# Tuning a minibinder against an IrrE N-terminal-like domain

The target is an IrrE N-terminal-like domain-containing protein from Desulfosporosinus metallidurans, possibly just one domain of it. Its site is a mostly helical surface where leucine, isoleucine and phenylalanine side chains lie among acidic ones. The binder is a helical, 66-residue miniprotein.

Target sequence: MIKGRTNWTIAHELGHIILNHFIEFDIDNLNDEEHDILDREAEIFARELLMPREWVKSNCEHPLTISILAKLKNLFDVSWQAITYRLDELNIYSKDYVLSLHEARKIEKET

Starting binder: MLSREERIRRAAEFFERIAAEMGFDEEELMAALEAALGSDDDDERDEAGRELYRRFFAPYADELNQ

Computed backbone of the complex, before any changes:
């Protein structure tokens, strides 16, 4: 399993490689649209590799709490933004709901 | 006929399977990738990406392309 911010960078580049981006495209001469498409594809690959959907679904307890969210973040060793995005992407919890948990956690730490 | 996103998801699932089941040399790939990411030269990094695909994933292209 790949860890942390280094893991994201490695997973993202692995996405470009396995999706054949370096052979099918002139990487040094991408226009903005091509760059966005290829980057988005590598991001989809990285999210699936680092946070497999079946593992997210089976480990996500309901209703979602700050404690459960922290367990998920630690299980996958990803950023809060990454796990938030993934839960919304998988239609498990809305981005707004997860962000409200982040705000509650942030307020608790300040007190 | 699979959507682009679904093909990408299957590529990630396929990588996990080949690392575990088919004797894929994941450690050699990861070491090569880490070395390439450490390069200051964009041309070296791009060529490493092409070489890594050819070496590690081209043999599985039929399965990846369905």
């Amino acid at each position: 399993m790949i860890k942390g911010r280094t893991n994201w960078t490695i997973a993202h580049e692995l996405g470009h490689i396995i999706l054949n981006h370096f052979i099918e495209f002139d990487i040094d001469n991408l226009n903005d649209e091509e760059h966005d498409i290829l980057d988005r594809e590598a991001e989809i690959f990285a999210r699936e590799l680092l946070m497999p959907r079946e593992w997210v679904k089976s480990n996500c307890e309901h209703p979602l709490t700050i404690s459960i969210l922290a367990k998920l973040k630690n299980l996958f060793d990803v950023s809060w933004q990454a796990i938030t995005y993934r839960l919304d992407e998988l239609n498990i919890y809305s981005k707004d709901y997860v962000l409200s948990l982040h705000e509650a956690r942030k307020i608790e730490k300040e007190t | 006929m699979l959507s682009r996103e679904e093909r990408i998801r299957r590529a990630a699932e396929f990588f996990e399977r080949i690392a575990a089941e088919m004797g894929f040399d994941e450690e050699e790939l990861m070491a090569a990738l880490e070395a390439a990411l450490g390069s200051d030269d964009d041309d070296e990094r791009d060529e490493a990406g092409r070489e890594l695909y050819r070496r590690f994933f081209a043999p599985y292209a039929d399965e990846l392309n369905q």

All structures here are modelled, and every effect on binding is a computational judgment of the modelled interface, not a measurement. Each variant is built on the running best and compared with it.

## Contacts across three helices

It seems that Arg9→Gln + Leu37→Arg, placed in the starting design, is unfavorable to predicted binding. The binder's Arg9 in helix 1 originally lies against target Glu48, near the like-charged Arg53, while Leu37 in helix 2 touches target Ile10 and Glu13. The variant has no reliable placement on the target, so I can't read its new contacts or apportion the loss.

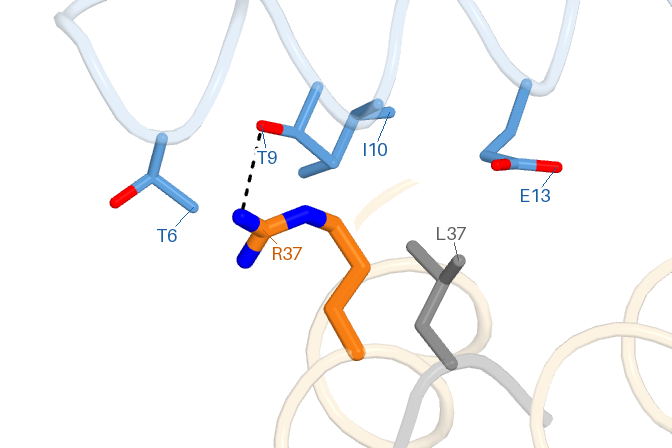
Leu37→Arg near target Thr9, Ile10 and Glu13, with the old side chain gray, the new one orange and target residues blue. Dashes in these pictures mark polar contacts in a single prediction; the discussion ignores those that don't recur across predictions.

The thing to know about Leu37→Phe + Tyr53→His is that it weakens the predicted interaction. Tyr53, in binder helix 3, normally covers target Ile17, Ile18, Asn20 and Ile23. Histidine is smaller and more polar, so it may cover them poorly, but the bulkier Phe37 could also be responsible. The modelled complex is too uncertain to tell.

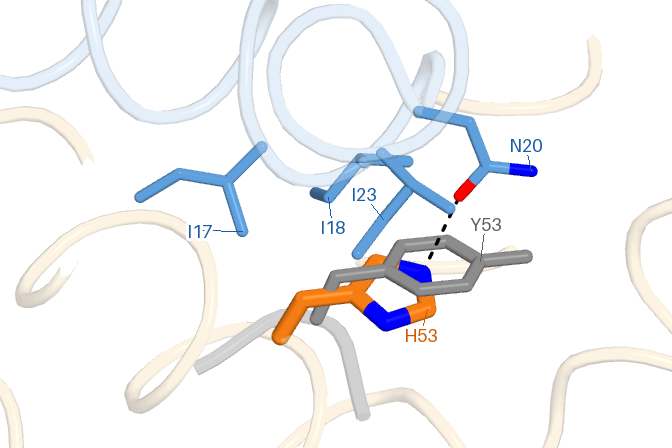
Tyr53→His with target Ile17, Ile18, Asn20 and Ile23.

Following Gly49→Tyr + Gln66→Asn, the binder is expected to bind much more strongly. Gly49 in helix 3 only grazes target Ile17 and Phe22, whereas tyrosine rests against both and reaches Glu13. Elsewhere, binder Leu37 picks up target Thr9 and Leu33 lets go of target Leu14. The binder's terminal residue makes no lasting contact in either form, so I suspect the ring fills a gap, though it isn't tested alone. Both mutations enter the running best.

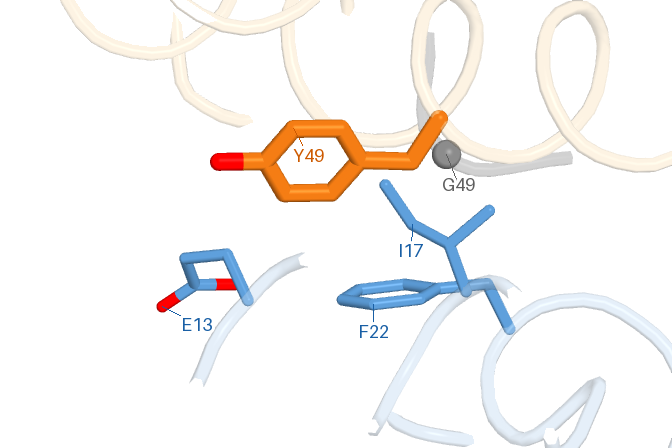
Gly49→Tyr with target Glu13, Ile17 and Phe22.

Predicted binding by the Tyr49→Arg variant trails that of the running best by a wide margin. Arginine touches the same target residues and even forms a salt bridge with Glu13, but binder Leu37 loses target Thr9 and Asp46 loses target Phe22. My inference is that a flexible, charged chain cannot replace a broad ring against Ile17 and Phe22.

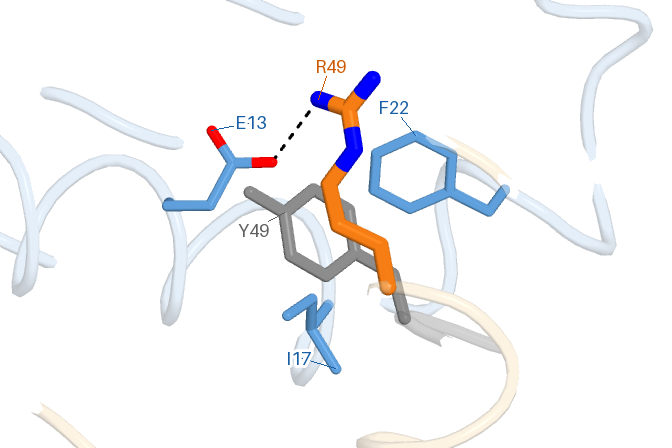
Tyr49→Arg with target Glu13, Ile17 and Phe22.

## Where helices 1 and 3 meet the nonpolar patch

Phe15→Leu, when placed in the running best, appears strongly unfavorable to predicted binding. Phe15 in binder helix 1 sits against target Leu14, Ile18 and Leu49, and with leucine there the complex has no dependable arrangement. Leucine is also hydrophobic, so the missing ingredient is probably the ring's reach and flat face.

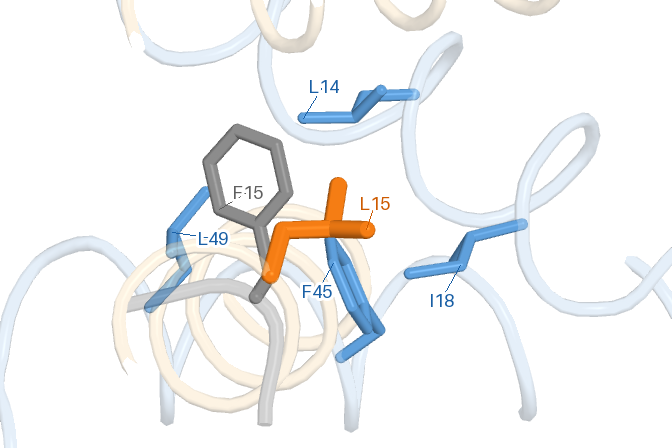
Phe15→Leu, laid onto the earlier design's pose, with target Leu14, Ile18, Phe45 and Leu49.

The point about Glu13→Gln + Tyr53→Met is that it greatly weakens the modelled interaction. The binder's own Glu13, in helix 1, lies near target Glu48, so neutralizing it should ease repulsion. Methionine, meanwhile, removes the ring that covers target Ile17, Ile18 and Ile23. That seems the likelier cost, but the variant's position on the target is unresolved.

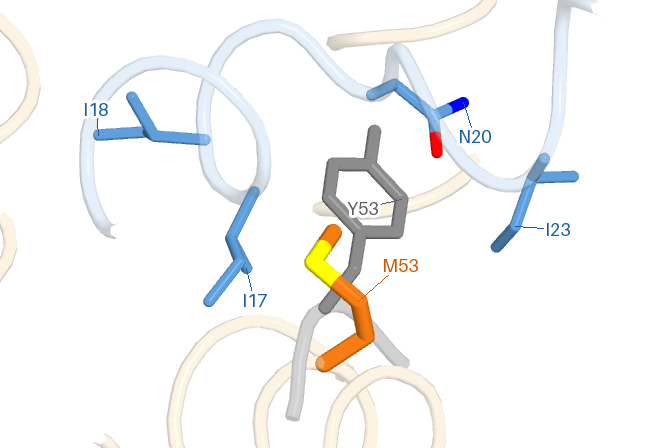
Tyr53→Met, laid onto the earlier design's pose, with target Ile17, Ile18, Asn20 and Ile23.

After Glu34→Asn + Tyr53→Leu, the binder is predicted to bind far more weakly. Glu34 in helix 2 leans on target Ile10, and asparagine is shorter and less suited to a helix. Leucine keeps position 53 nonpolar but offers less surface than tyrosine. No trustworthy complex emerges, and either change could contribute.

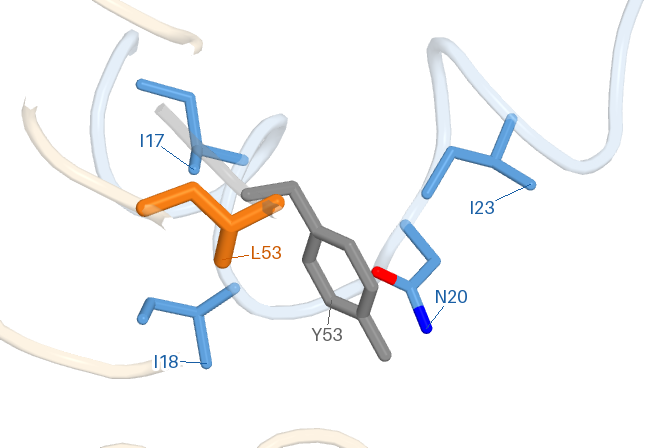
Tyr53→Leu with target Ile17, Ile18, Asn20 and Ile23.

Computed binding by the Phe15→Leu + Tyr49→Arg variant falls far behind the running best. It gives up both the ring against target Leu14, Ile18 and Leu49 and the ring against Ile17 and Phe22, and its placement is uncertain. Each mutation is costly alone, and neither rescues the other.

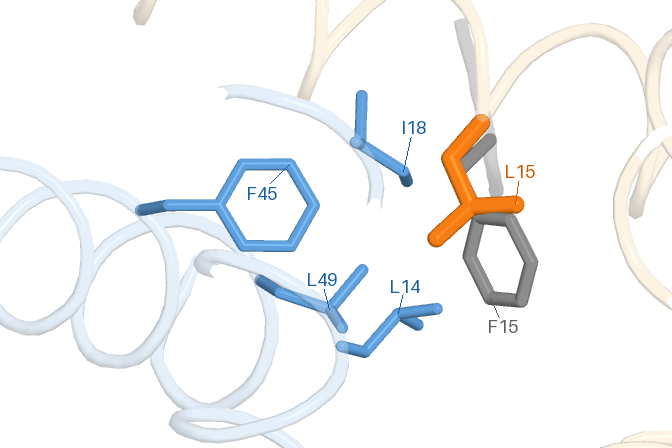
Phe15→Leu with target Leu14, Ile18, Phe45 and Leu49.

It seems that Ala11→Leu is highly unfavorable to predicted binding. Ala11 in binder helix 1 sets its methyl group against target Phe45, while the leucine variant finds no convincing fit. The helix probably approaches too closely here to leave room for a branched side chain.

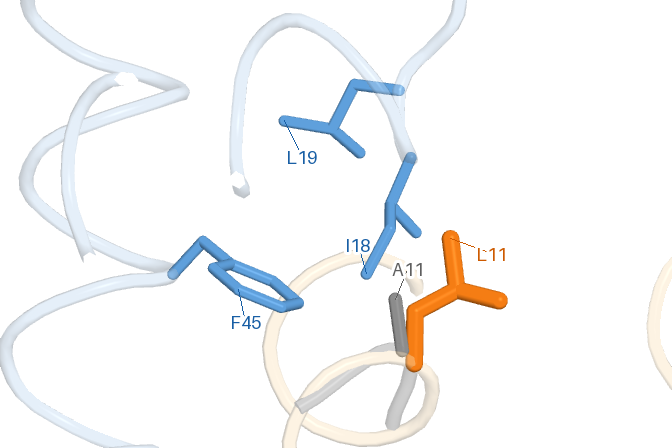
Ala11→Leu with target Ile18, Leu19 and Phe45.

The thing to know about Phe15→Tyr is that it strengthens the predicted interaction. Tyrosine keeps the contacts with target Leu14, Ile18 and Leu49, and binder Leu33 regains target Leu14. The hydroxyl shows no hydrogen bond to the target, so the contacts only partly explain the gain, which may reflect better seating. Set beside the leucine result, this suggests the position wants an aromatic ring. Tyr15 carries forward.

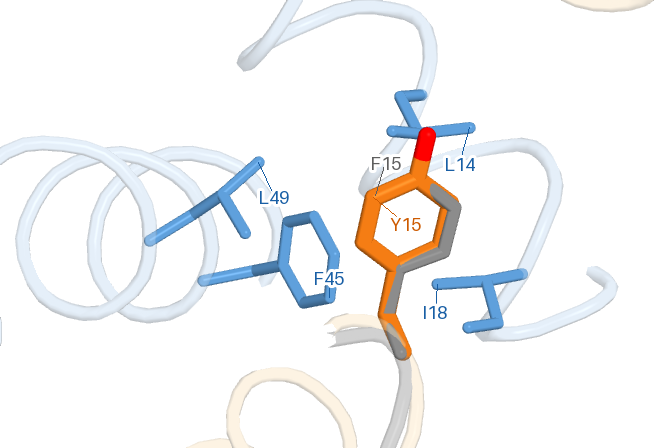
Phe15→Tyr with target Leu14, Ile18, Phe45 and Leu49.

## The rim of the interface

Following Glu5→Ser + Met22→Gly, the binder is expected to hold the target more strongly. In the running best, Glu5 in helix 1 forms a salt bridge with target Arg40 and lies against Ile44, but serine merely brushes Ile44. Position 22, in a binder loop, has no regular target contact before or after. The contacts don't account for this gain. Glycine might ease the turn, but that is a guess, and both mutations are kept.

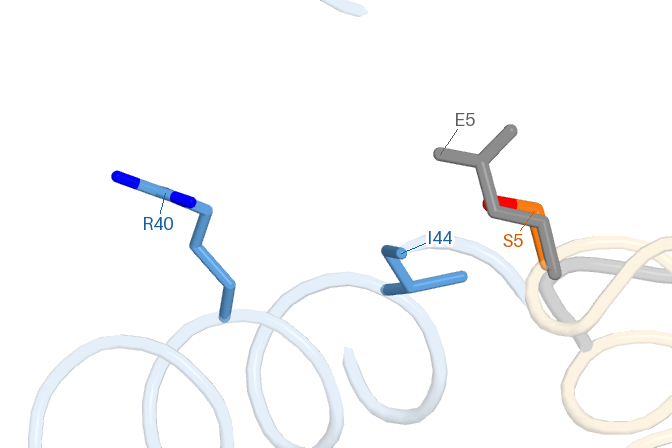
Glu5→Ser with target Arg40 and Ile44.

Predicted binding by the Leu37→Met variant resembles that of the running best. Leucine at this helix 2 position now touches only target Thr9, and the longer methionine adds Ile10 and Glu13. However, binder Tyr49 loses a hydrogen bond that it makes to target Glu13 in the running best. The two effects may cancel, and Leu37 stays.

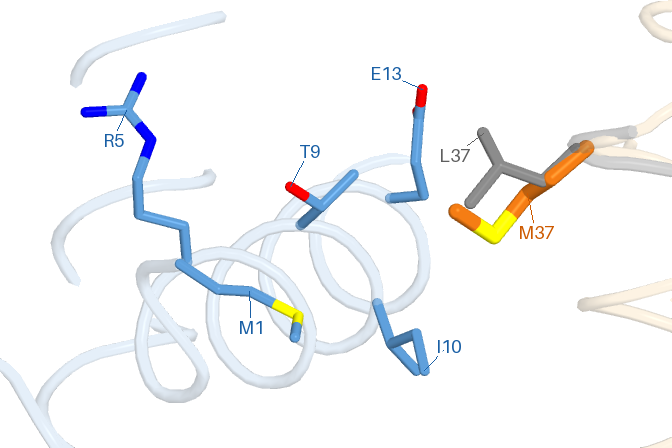
Leu37→Met with target Thr9, Ile10 and Glu13.

## The central isoleucines and their flanks

Gly38→Ala + Tyr53→Arg, placed in the running best, looks unfavorable to predicted binding. Position 38 in helix 2 makes no steady target contact either way. Binder Arg53 still touches target Ile17 and Asn20, and hydrogen bonds to Asn20 and the backbone of Ile17 and Ile18. But tyrosine's packing against Ile18 and Ile23 is gone, and binder Tyr15 also loses Ile18. The polar bonds apparently don't repay the lost nonpolar cover, although an effect of Ala38 can't be excluded.

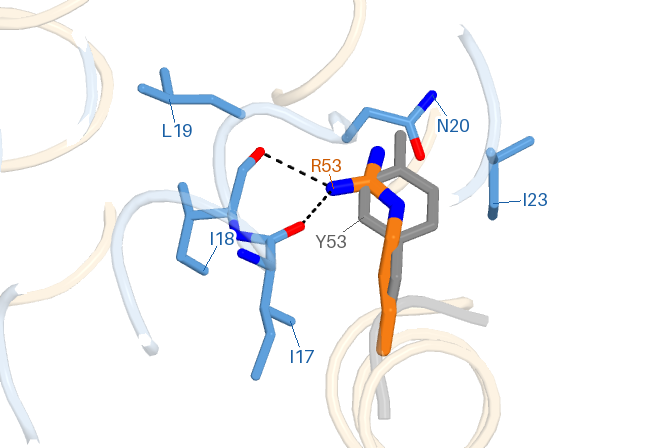
Tyr53→Arg with target Ile17, Ile18, Asn20 and Ile23.

What matters about Tyr15→Lys + Phe57→Tyr is that it sharply weakens the modelled interaction. Binder Tyr15 and Phe57, the latter in helix 3, both press on target Leu14 and Ile18, and Phe57 also meets Ile17. The variant brings a charge and a hydroxyl to this oily surface and has no well-defined binding mode. I suspect the lysine, given the leucine result at position 15, but Tyr57 isn't tested separately.

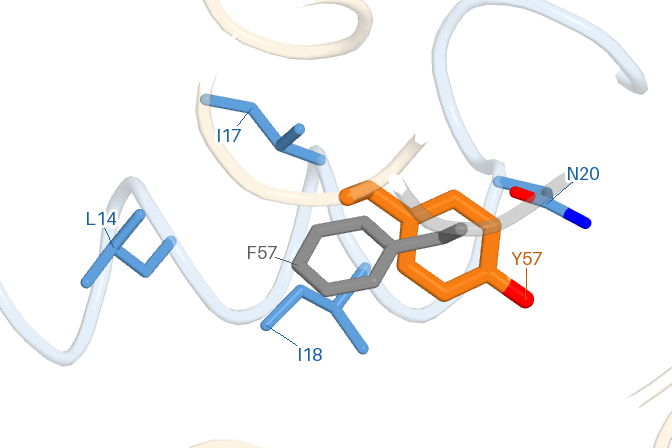
Phe57→Tyr with target Leu14, Ile17, Ile18 and Asn20.

With Ile8→Phe + Arg9→Met, the binder is predicted to bind more weakly. Ile8 in helix 1 nestles among target Leu19, Glu41, Ile44 and Phe45, and phenylalanine keeps all but Phe45. Met9 removes the like-charge pairing with target Arg53 and still touches it, but loses Glu48. Binder Arg4 also stops packing against target Glu41, and Tyr49 loses its hydrogen bond to target Glu13. Either mutation may unsettle the helix's fit.

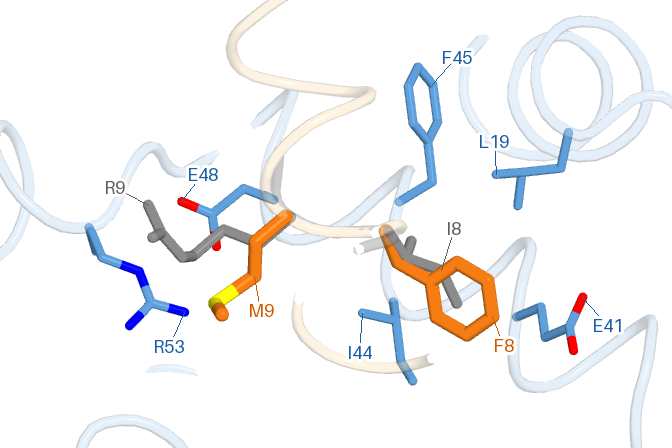
Ile8→Phe + Arg9→Met with target Leu19, Glu41, Ile44, Phe45, Glu48 and Arg53.

Computed binding by the Ile8→Glu + Glu34→Asp variant lags far behind the running best. By now, binder Glu34 hardly reaches target Ile10, so shortening it sacrifices little contact. Glu8, though, would put a negative charge among target Leu19, Ile44 and Phe45, beside the acidic Glu41. That is my main suspect, but the variant's pose is too doubtful to confirm it.

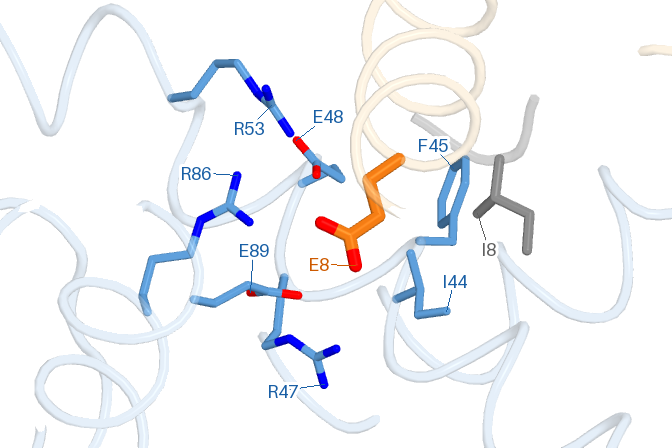
Ile8→Glu, laid onto the earlier design's pose, with target Ile44, Phe45, Arg47 and Glu48.

It seems that Leu37→Met + Ala58→Glu is inconsequential for predicted binding. Methionine again adds target Ile10 and Glu13 to Thr9, and Tyr49 again loses its hydrogen bond. Position 58, in a binder loop, stays off the target with either side chain. Since Met37 alone gives a similar result, Glu58 appears neutral, and neither is adopted.

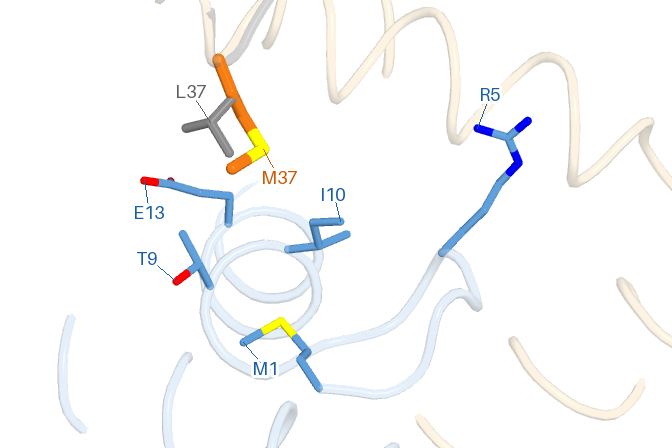
Leu37→Met with target Thr9, Ile10 and Glu13.

## The whole interface

The best design overall carries Glu5→Ser + Phe15→Tyr + Met22→Gly + Gly49→Tyr + Gln66→Asn. Its interface is modelled with confidence, and it is predicted to bind far better than the start.

Final binder: MLSRSERIRRAAEFYERIAAEGGFDEEELMAALEAALGSDDDDERDEAYRELYRRFFAPYADELNN

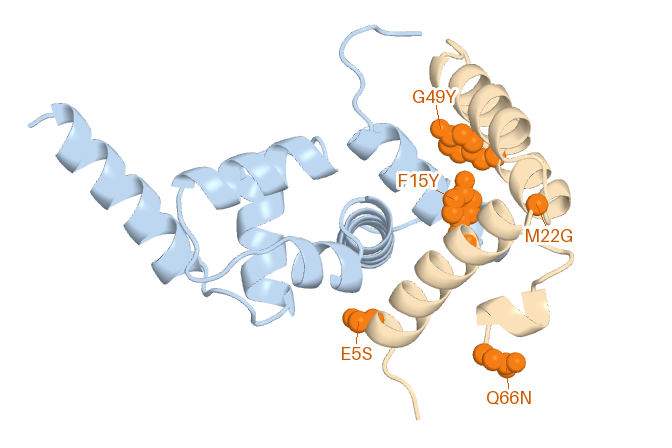
The final complex, with the target pale blue, the binder pale orange and side chains that differ from the start as orange spheres.

The predictions favor aromatic cover over target Leu14, Ile17, Ile18, Phe22 and Ile23, supplied by binder Tyr15, Tyr49, Tyr53 and Phe57. The evidence is cleanest at 15, where tyrosine beats phenylalanine and leucine does much worse, and at 49, where tyrosine far outdoes arginine. Every replacement of Tyr53 fares worse, though always with a second mutation, and the case for Phe57 rests mostly on its contacts.

Around target Phe45, the models favor a small alanine at binder position 11 and, less certainly, isoleucine at 8. At the rim, position 37 accepts leucine or methionine, and the Glu5 salt bridge appears dispensable. They argue against adding bulk at 11, putting charge on the nonpolar patch, or trading a well-seated ring for a salt bridge or extra hydrogen bonds.